# Reviewing a minibinder against ScpB

The site on the SMC-Scp complex subunit ScpB from Thermogymnomonas acidicola poses a mixed chemical problem. Nonpolar side chains lie among acidic residues, basic residues and loop backbone, so a binder has to cover greasy surface without leaving polar groups buried and unpaired.

Target sequence: MDLIRRLEALLFATRQPLSVSDLSSLVGEEEGAVRKALRQLVKQYSGDGTAMEIRRIGHRYRMALKSEYVELAMPVAEAEMSRSEIDALAYIAKHPGCFRGELRYVVGSDYKSVLQSLKKKGLIYTRRYRNSERVRLTKAFYERFEIKEQQGEGKDVS

Starting binder, 68 residues: MIPVESTSPDFVTISFEVRFRSGTVVRPRLRFRREDVDGSSEESLALEARIVYARLHGDDVVSVRILR

The predicted pose of the binder on its target:
């Protein structure tokens, strides 16, 4: 069975970038062989016969769209989160350490279940403070969904 | 005050600036349901676009913001 095609299938199916070590374990081949096959796969995807590319991000690889096709794809792509979850995350990013109850006014009466869902996804955490809880973004959020925060002195971002 | 371009009663178009780690900048025009925009902040819409971009294009995106 063709090692290059097996790696291609894994990179297509995965939701997260995979390292050579991850791929080696999954396909049952030595890392040296996997590295060689990945170089060949990257080269096969570098031409203009495909809308896709294989990107190396640090020591990990993923399949991605070439940048010129992203705008076309955006209308059919999903964030895999609800509107309420996105609204809550954006509020917490702007007000780190806000009280849990503040989110009722952002996402409505379902805010408790929205926060529980975000906590399950590892995107927020809470800390007890007196008779309430403060909510913050996790390191995993910043690693996955970097947003450039504006912390300027005027607070006039628009 | 989210600048939108209306093409139908149900949809609007919003212009974004996307910056990549390479220094490349693109300015896509993305279509949204009007009800989603009316109920959201600029920060929410920018975050949504960022999340989808990260899924489609990976970790090379540095920032996403709405253009005025």
């Amino acid at each position: 069975m063709d090692l290059i095609r097996r790696l291609e299938a894994l990179l297509f199916a995965t939701r997260q970038p995979l390292s050579v070590s991850d791929l080696s374990s999954l396909v049952g081949e030595e890392e040296g062989a996997v590295r060689k096959a990945l170089r060949q796969l990257v080269k096969q995807y570098s031409g203009d016969g495909t809308a896709m590319e294989i990107r190396r991000i640090g020591h990990r690889y993923r399949m991605a769209l070439k940048s010129e096709y992203v705008e076309l794809a955006m209308p059919v792509a999903e964030a895999e989160m609800s509107r309420s979850e996105i609204d809550a995350l954006a509020y917490i990013a702007k007000h780190p350490g806000c009280f849990r109850g503040e989110l009722r006014y952002v996402v409505g009466s379902d805010y408790k279940s929205v926060l529980q869902s975000l906590k399950k996804k590892g995107l927020i955490y809470t800390r007890r403070y007196r008779n309430s809880e403060r909510v913050r973004l996790t390191k995993a959020f910043y690693e996955r969904f970097e947003i450039k925060e504006q912390q300027g002195e005027g607070k006039d971002v628009s | 005050m989210i600048p939108v371009e209306s093409t139908s009663p149900d949809f609007v178009t919003i212009s974004f600036e996307v910056r990549f780690r390479s220094g490349t900048v693109v300015r896509p025009r993305l279509r949204f349901r009007r009800e989603d925009v009316d109920g959201s902040s600029e920060e929410s819409l920018a975050l949504e676009a960022r999340i989808v971009y990260a899924r489609l294009h990976g970790d090379d995106v540095v920032s996403v913001r709405i253009l005025r």

Every structure and binding outcome here was computed, and nothing was measured. A script chose the substitutions and applied each set to the incumbent, the best design at that point. Substitutions always refer to the binder, whose second helix supplied most of the starting contacts.

## Design 1: L47R+E48Y+L56Y

All three substitutions fell in the second helix. L47 had packed against target L89, A90 and F141, E48 had paired with target R83, and L56 had nestled among target L65, V70, A73, M74 and A77. The set was predicted to weaken affinity greatly and was dropped. No reliable pose emerged, but a charge and a bulky ring may both have been poor matches for nonpolar patches that accepted leucine.

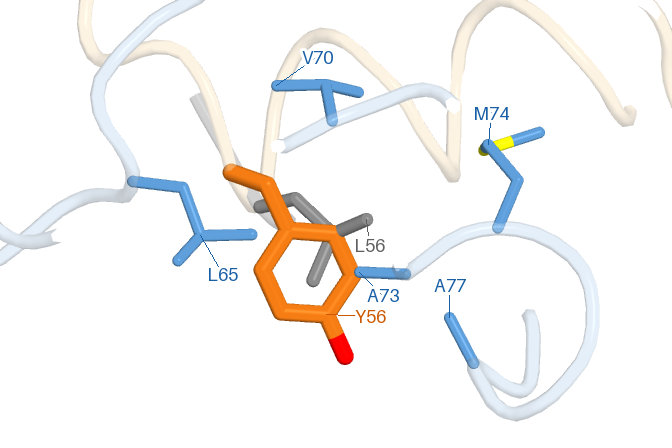
L56Y laid onto the earlier pose beside target L65, V70, A73, M74 and A77, with the old side chain gray, the new one orange and target residues blue. Here and below, any dashes link polar atoms that lie close in one sampled model; some don't hold up in repeat predictions, and the text doesn't count them.

## Design 2: L47F+A54E

L47 lay against target L89, A90 and F141, while the backbone of A54 hydrogen-bonded to target R62. In silico, L47F+A54E lowered affinity, and the starting design stayed. The binder could not be placed with confidence, leaving crowding by the ring and the added charge as unseparated possibilities.

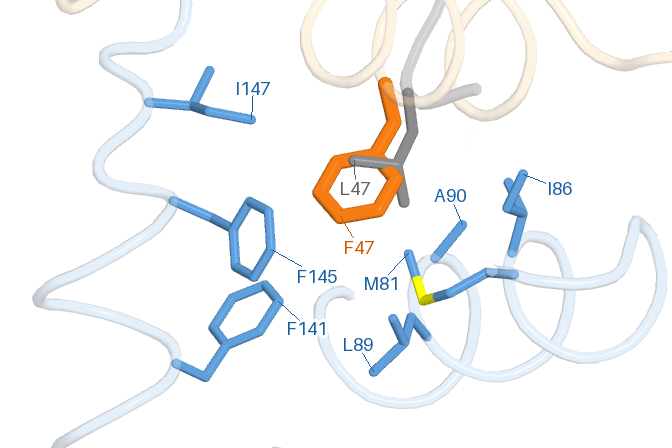
L47F with target I86, L89, A90, F141 and F145.

## Design 3: L30I+S40P

L30, on the third strand, touched target E71 and M74, and loop residue S40 hydrogen-bonded to target R83. The variant was predicted to associate about as readily as the incumbent and was not kept. I30 also reached target P75, and P40 rested against target R83. That arginine lost binder D36 but gained a hydrogen bond from binder S44, so the changes may have cancelled.

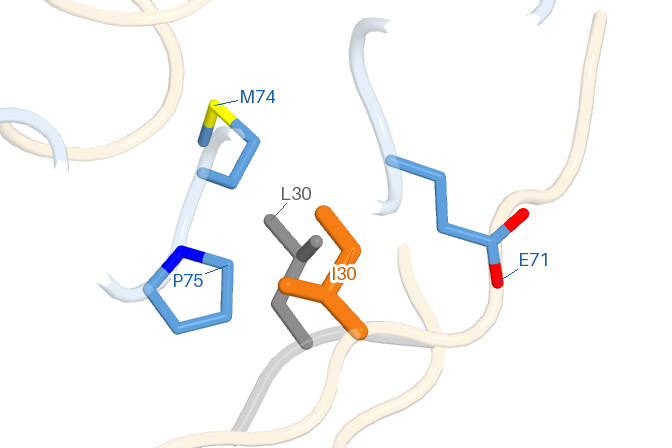
L30I with target E71, M74 and P75.

## Design 4: E48P+H57W

E48 formed a salt bridge with target R83, while H57 lay against target R55, S67 and V70 and bonded to the target's L65 backbone. The pair was predicted to weaken affinity sharply and was rejected. There was no dependable pose to inspect. Proline removes a backbone hydrogen-bond donor and could have distorted the helix, and tryptophan may have been too large.

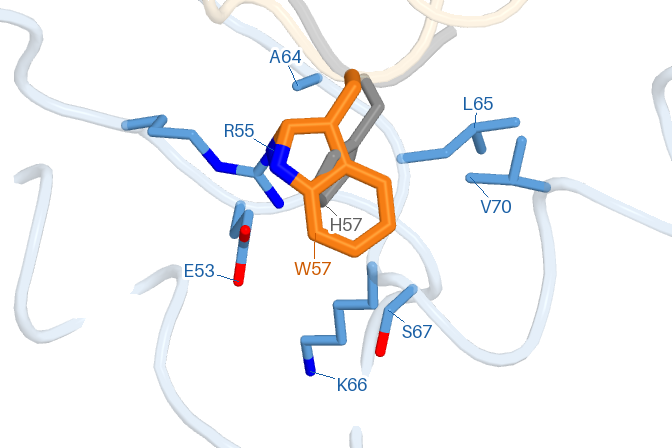
H57W with target E53, R55, L65, S67 and V70.

## Design 5: E48D+D59E

One acid was shortened and another lengthened. E48 had contacted target R83 and I86, and loop residue D59 had touched target I57. In silico, affinity rose, and this design became the incumbent.

D48 kept the salt bridge and packing, while E59 moved against target R55. Binder S40 and S44 gained hydrogen bonds to target D87 and R83, respectively, although binder D36 lost its salt bridge. The shorter acid may have let this polar cluster settle better, but neither substitution was tested alone.

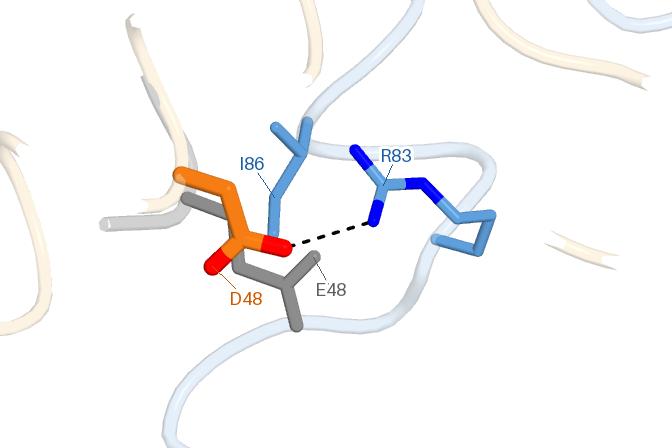
E48D with target R83 and I86.

## Design 6: S40T+E43A+V52H

S40 had bonded to target R83 and D87, E43 had paired with target K94, and V52 had touched target M74. The variant was expected to associate far less readily than the incumbent and was discarded. T40 kept only the D87 bond, A43 lost the salt bridge, and H52 still met M74. Lost polar contacts and a more polar group against methionine could each have contributed.

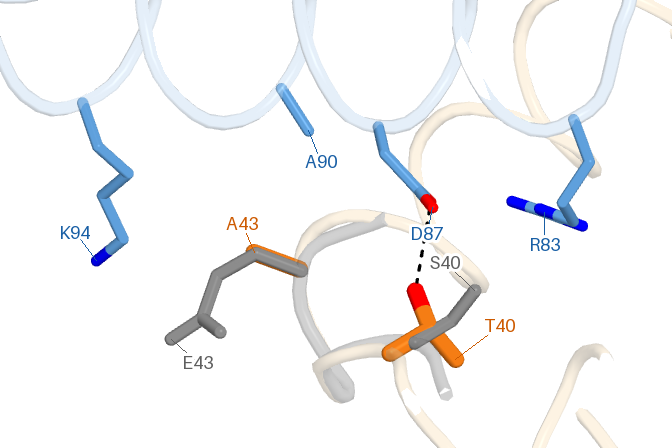
S40T+E43A with target R83, D87, A90 and K94.

## Design 7: R50Q+R55N+H57R

R50 had leaned on target F145, and binder R55 had bonded to target R62 and the E78 backbone. H57 had bonded to target E53 and the backbone of L65 and S67. The prediction was much weaker affinity, so the incumbent stood. Without a credible pose, the loss could not be traced to any contact.

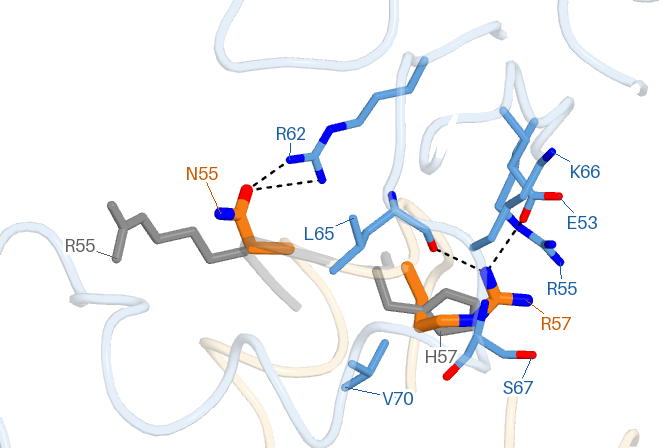
H57R+R55N with target E53, R55, R62, L65 and S67.

## Design 8: R55Q+H57R

Binder R55 had lain along target E78, and H57 had sat by target E53, K66 and S67. In silico, the pair lowered affinity and was set aside. Q55 bonded to the backbone of target E78 and E80, while R57 formed a salt bridge with target E53 but approached the like charge of target R55. Elsewhere, binder F20, R29 and L56 lost contacts with target S67, E71 and V70, respectively. These mixed changes gave no clear explanation.

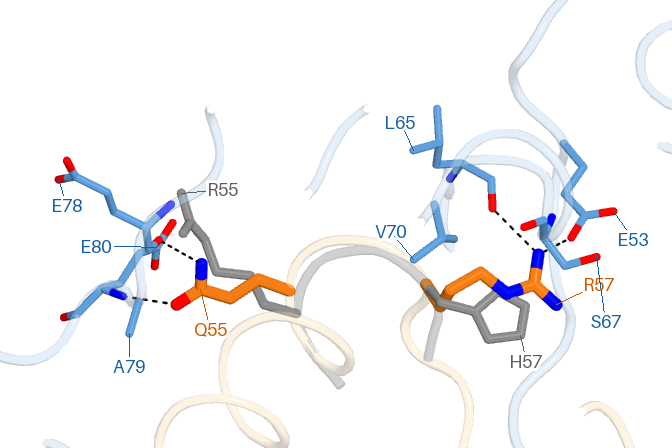
H57R+R55Q with target E53, L65, S67, E78, A79 and E80.

## Design 9: I51G+Y53N+V62I

I51 had packed among target M81, I86 and F145, and Y53 against target S67 and V70. V62 had no consistent partner. The variant was predicted to associate much less readily and was dropped. No trustworthy pose resulted. Shrinking two helix side chains probably removed useful packing, and glycine may also have loosened the helix.

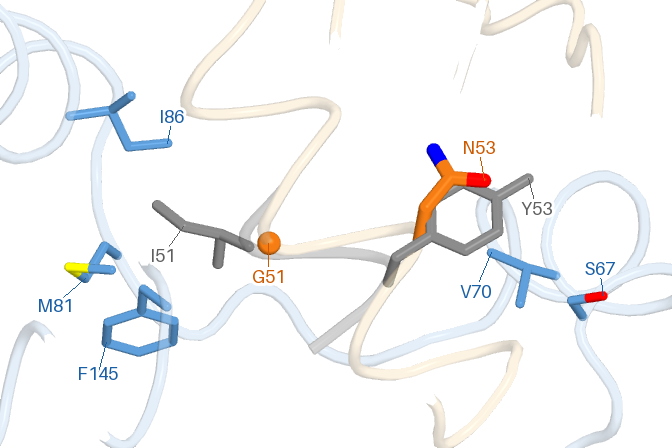
I51G+Y53N laid onto the earlier pose, with target S67, V70, M81, I86 and F145.

## Design 10: L30Q+G39R+R55Q

L30 had touched target E71 and M74, G39 in the first helix had only grazed target D87, and binder R55 had bonded to target R62 and the E78 backbone. The set was predicted to improve affinity and was carried forward.

R39 formed a salt bridge with target D87, Q30 stayed on target M74, and Q55 bonded to the backbone of both target E78 and E80. Because Q55 had made those bonds in design 8 too, the new salt bridge was a plausible contributor, though it was never isolated.

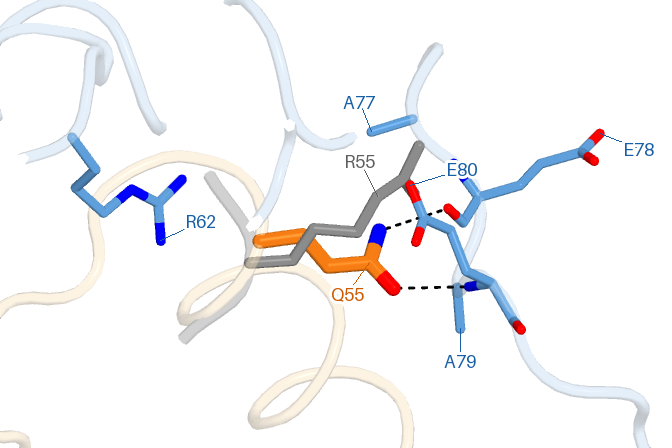
R55Q with target R62, A77, E78, A79 and E80.

## Design 11: R31L+R50A+H57F

R31 had skimmed target P75, R50 had bonded to the target's F145 backbone, and H57 had bonded to target R55 and the L65 backbone. In silico, affinity fell steeply, and the incumbent remained. L31 packed against P75 and A50 against F145, but the side-chain hydrogen bonds at binder positions 50 and 57 disappeared. Phenylalanine cannot replace histidine's polar contacts, which may have mattered here.

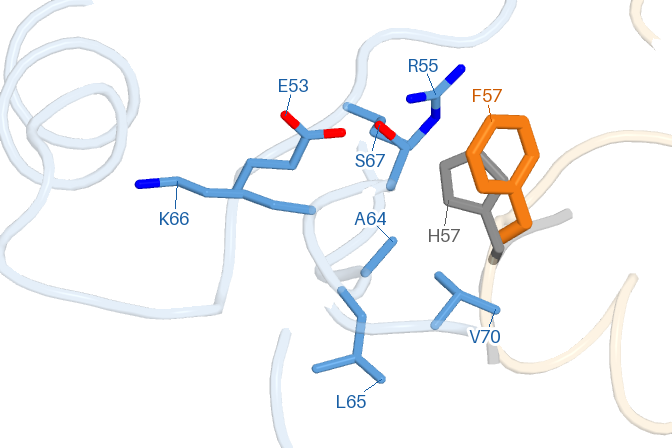
H57F with target E53, R55, L65, K66 and S67.

## Design 12: V18L+H57R+V64A

Strand residues V18 and V64 had no lasting target contacts, whereas H57 engaged target R55, L65, K66, S67 and V70. The variant was predicted to associate more readily and became the incumbent.

R57 kept the L65 backbone bond and added a salt bridge to target E53, despite the nearby target R55. L18 brushed target M74, and A64 had no steady partner. The salt bridge may have helped, but binder Q55 and R57 had fared worse together in design 8, suggesting that their value depended on the surrounding sequence.

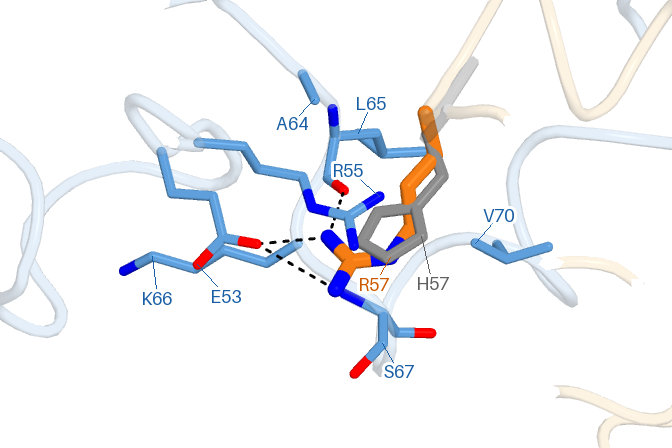
H57R with target E53, R55, A64, L65 and S67.

## Design 13: S44L+L56Y+D60R

S44 had bonded to target R83 and D87, L56 had packed among target L65, A73, M74 and A77, and D60 had paired with target R55. The set was predicted to weaken affinity greatly and was rejected. Its placement was uncertain. Leucine cannot make serine's side-chain bonds, and tyrosine may again have overfilled the space at position 56.

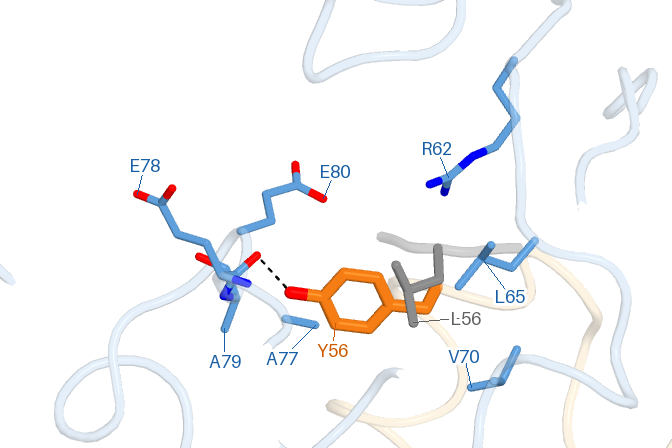
L56Y with target R62, L65, V70 and A77 through E80.

## Design 14: S40E+E43P+E59L

S40 had bonded to target R83 and D87, E43 had paired with target K94, and E59 had made only glancing contacts. In silico, affinity dropped heavily, and nothing was kept. E40 paired with R83 but sat near the negative D87, P43 gave up the K94 salt bridge, and L59 met target R144 and E146. Repulsion, the lost bridge and a helical proline may have outweighed the gains.

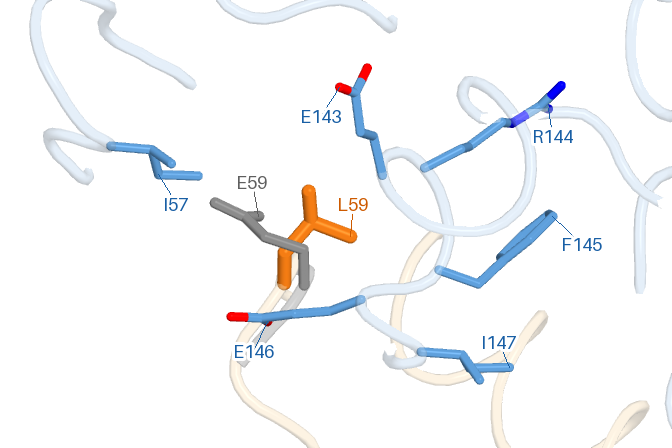
E59L with target I57, E143, R144 and E146.

## Design 15: L47V+A54L+D60R

L47 had packed against target I86, L89, A90 and F141, A54 had touched target F145, and D60 had paired with target R55. The variant was expected to associate about as readily as the incumbent, which stayed. V47 retained only I86 and A90, while L54 added target R144 and R60 found a salt bridge with target E146. New contacts may have offset those surrendered.

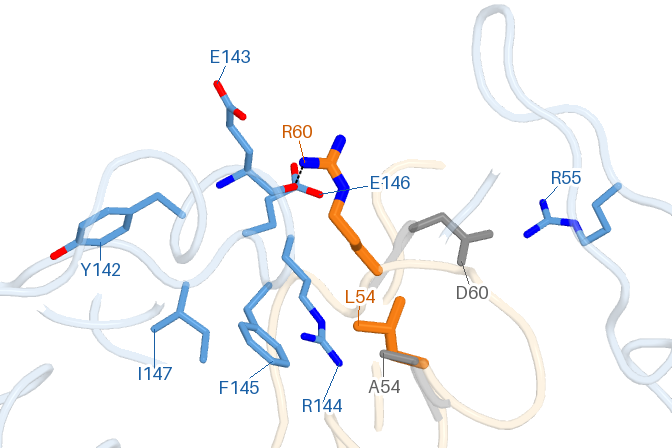
D60R+A54L with target R55, E143, R144, F145 and E146.

## Design 16: S15A+R50A+A54Q

S15 had no regular partner, R50 only brushed target F145 and E146, and A54 touched target F145 while its backbone bonded to target R62. The set was predicted to improve affinity and was adopted.

Q54 kept the backbone bond and added a hydrogen bond to target R144. A50 made little contact and A15 none that persisted, while binder L56 regained target V70. Glutamine's polar reach was a plausible benefit, and R50 apparently had little left to lose.

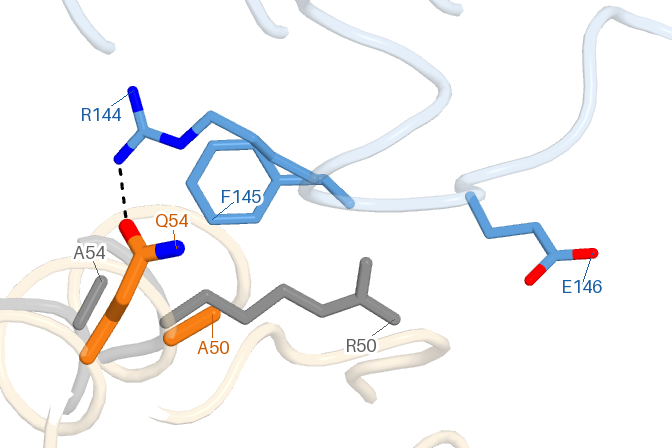
A54Q+R50A with target R144, F145 and E146.

## Design 17: S44F+A50W+G58W

S44 had bonded to target R83 and D87. A50 lightly touched target F145, as loop residue G58 did target R55, I57 and R62. In silico, affinity was far lower, and the incumbent held. No convincing pose was found. The aromatic rings may have prevented close approach, besides removing serine's hydroxyl.

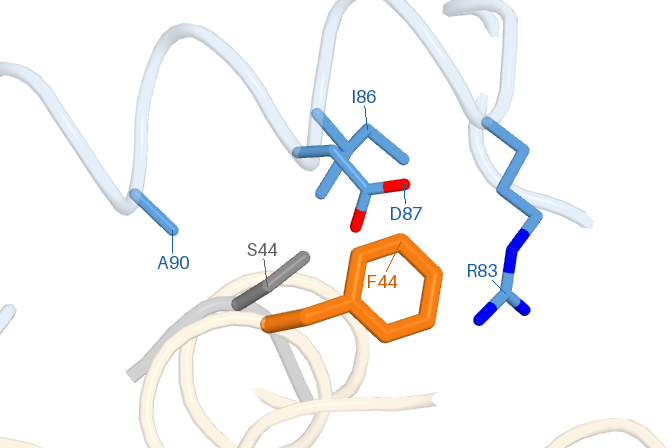
S44F with target R83, I86, D87 and A90.

## Design 18: S44Q+L47V+V62N

S44 had linked target R83 and D87, L47 had packed against target I86, L89 and F145, and V62 had touched target E146. The variant was predicted to associate far less readily and was discarded. Q44 bonded to D87 but lost R83, and V47 and N62 made only faint contacts. Since L47V had been tolerated in design 15, a disturbed polar cluster seemed a likelier cause, although that design's other substitutions may have compensated for valine.

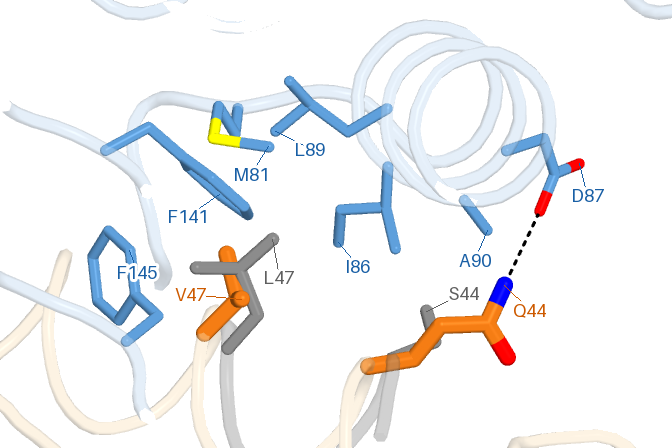
S44Q+L47V with target I86, D87, L89, A90 and F145.

## Design 19: Q30M+S44F+Q55V

Q30 had bonded to the target's M74 backbone, S44 to target R83 and D87, and Q55 to the target's E78 and E80 backbone. The set was predicted to weaken affinity severely and was not kept. The pose was unresolved, but each substitution removed a hydrogen-bonding side chain, a plausible shared cause.

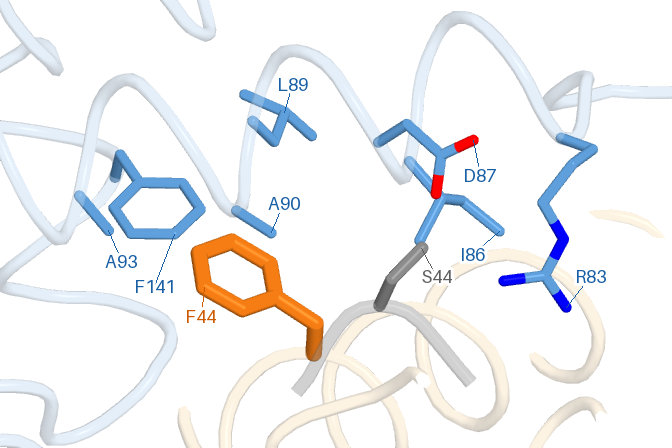
S44F with target R83, I86, D87, L89 and A90.

## The final design and what the predictions favor

Design 16 was the best overall, with predicted binding far better than at the start. It accumulated E48D+D59E, L30Q+G39R+R55Q, V18L+H57R+V64A and S15A+R50A+A54Q, and its interface was modelled with confidence.

Final sequence: MIPVESTSPDFVTIAFELRFRSGTVVRPRQRFRREDVDRSSEESLALDAAIVYQQLRGEDVVSARILR

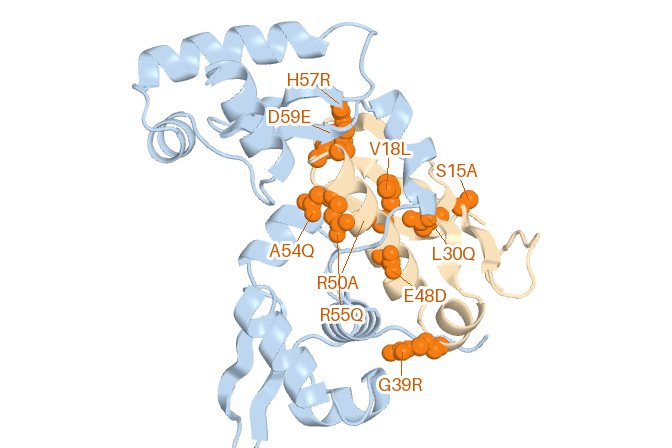
The final complex, with the target pale blue, the binder pale orange and side chains that differ from the start as orange spheres.

The predictions favored a helix that kept its nonpolar face. Binder L47 and I51 covered the target patch around I86 and F145, while binder V52, Y53 and L56 gathered around target M74. L56 also made a backbone-to-backbone bond with target L65. Sets placing arginine or phenylalanine at 47, glycine at 51 or tyrosine at 56 all lost predicted affinity.

Around that face, the models favored closely matched polar groups. Binder R39, S40, S44 and D48 served target R83 and D87, and binder E43 paired with target K94. At the helix's other end, binder Q54 reached target R144, Q55 bonded to the target's loop backbone, and R57 met target E53 and the L65 backbone.

Because substitutions always came in groups, each positional preference remains an inference. On that basis, the predictions favor a small hydrogen-bonding residue at 44, acids at 43 and 48, glutamines at 54 and 55, and arginine or histidine at 57. They argue against proline in the second helix, larger residues at 44, and phenylalanine or tryptophan at 57.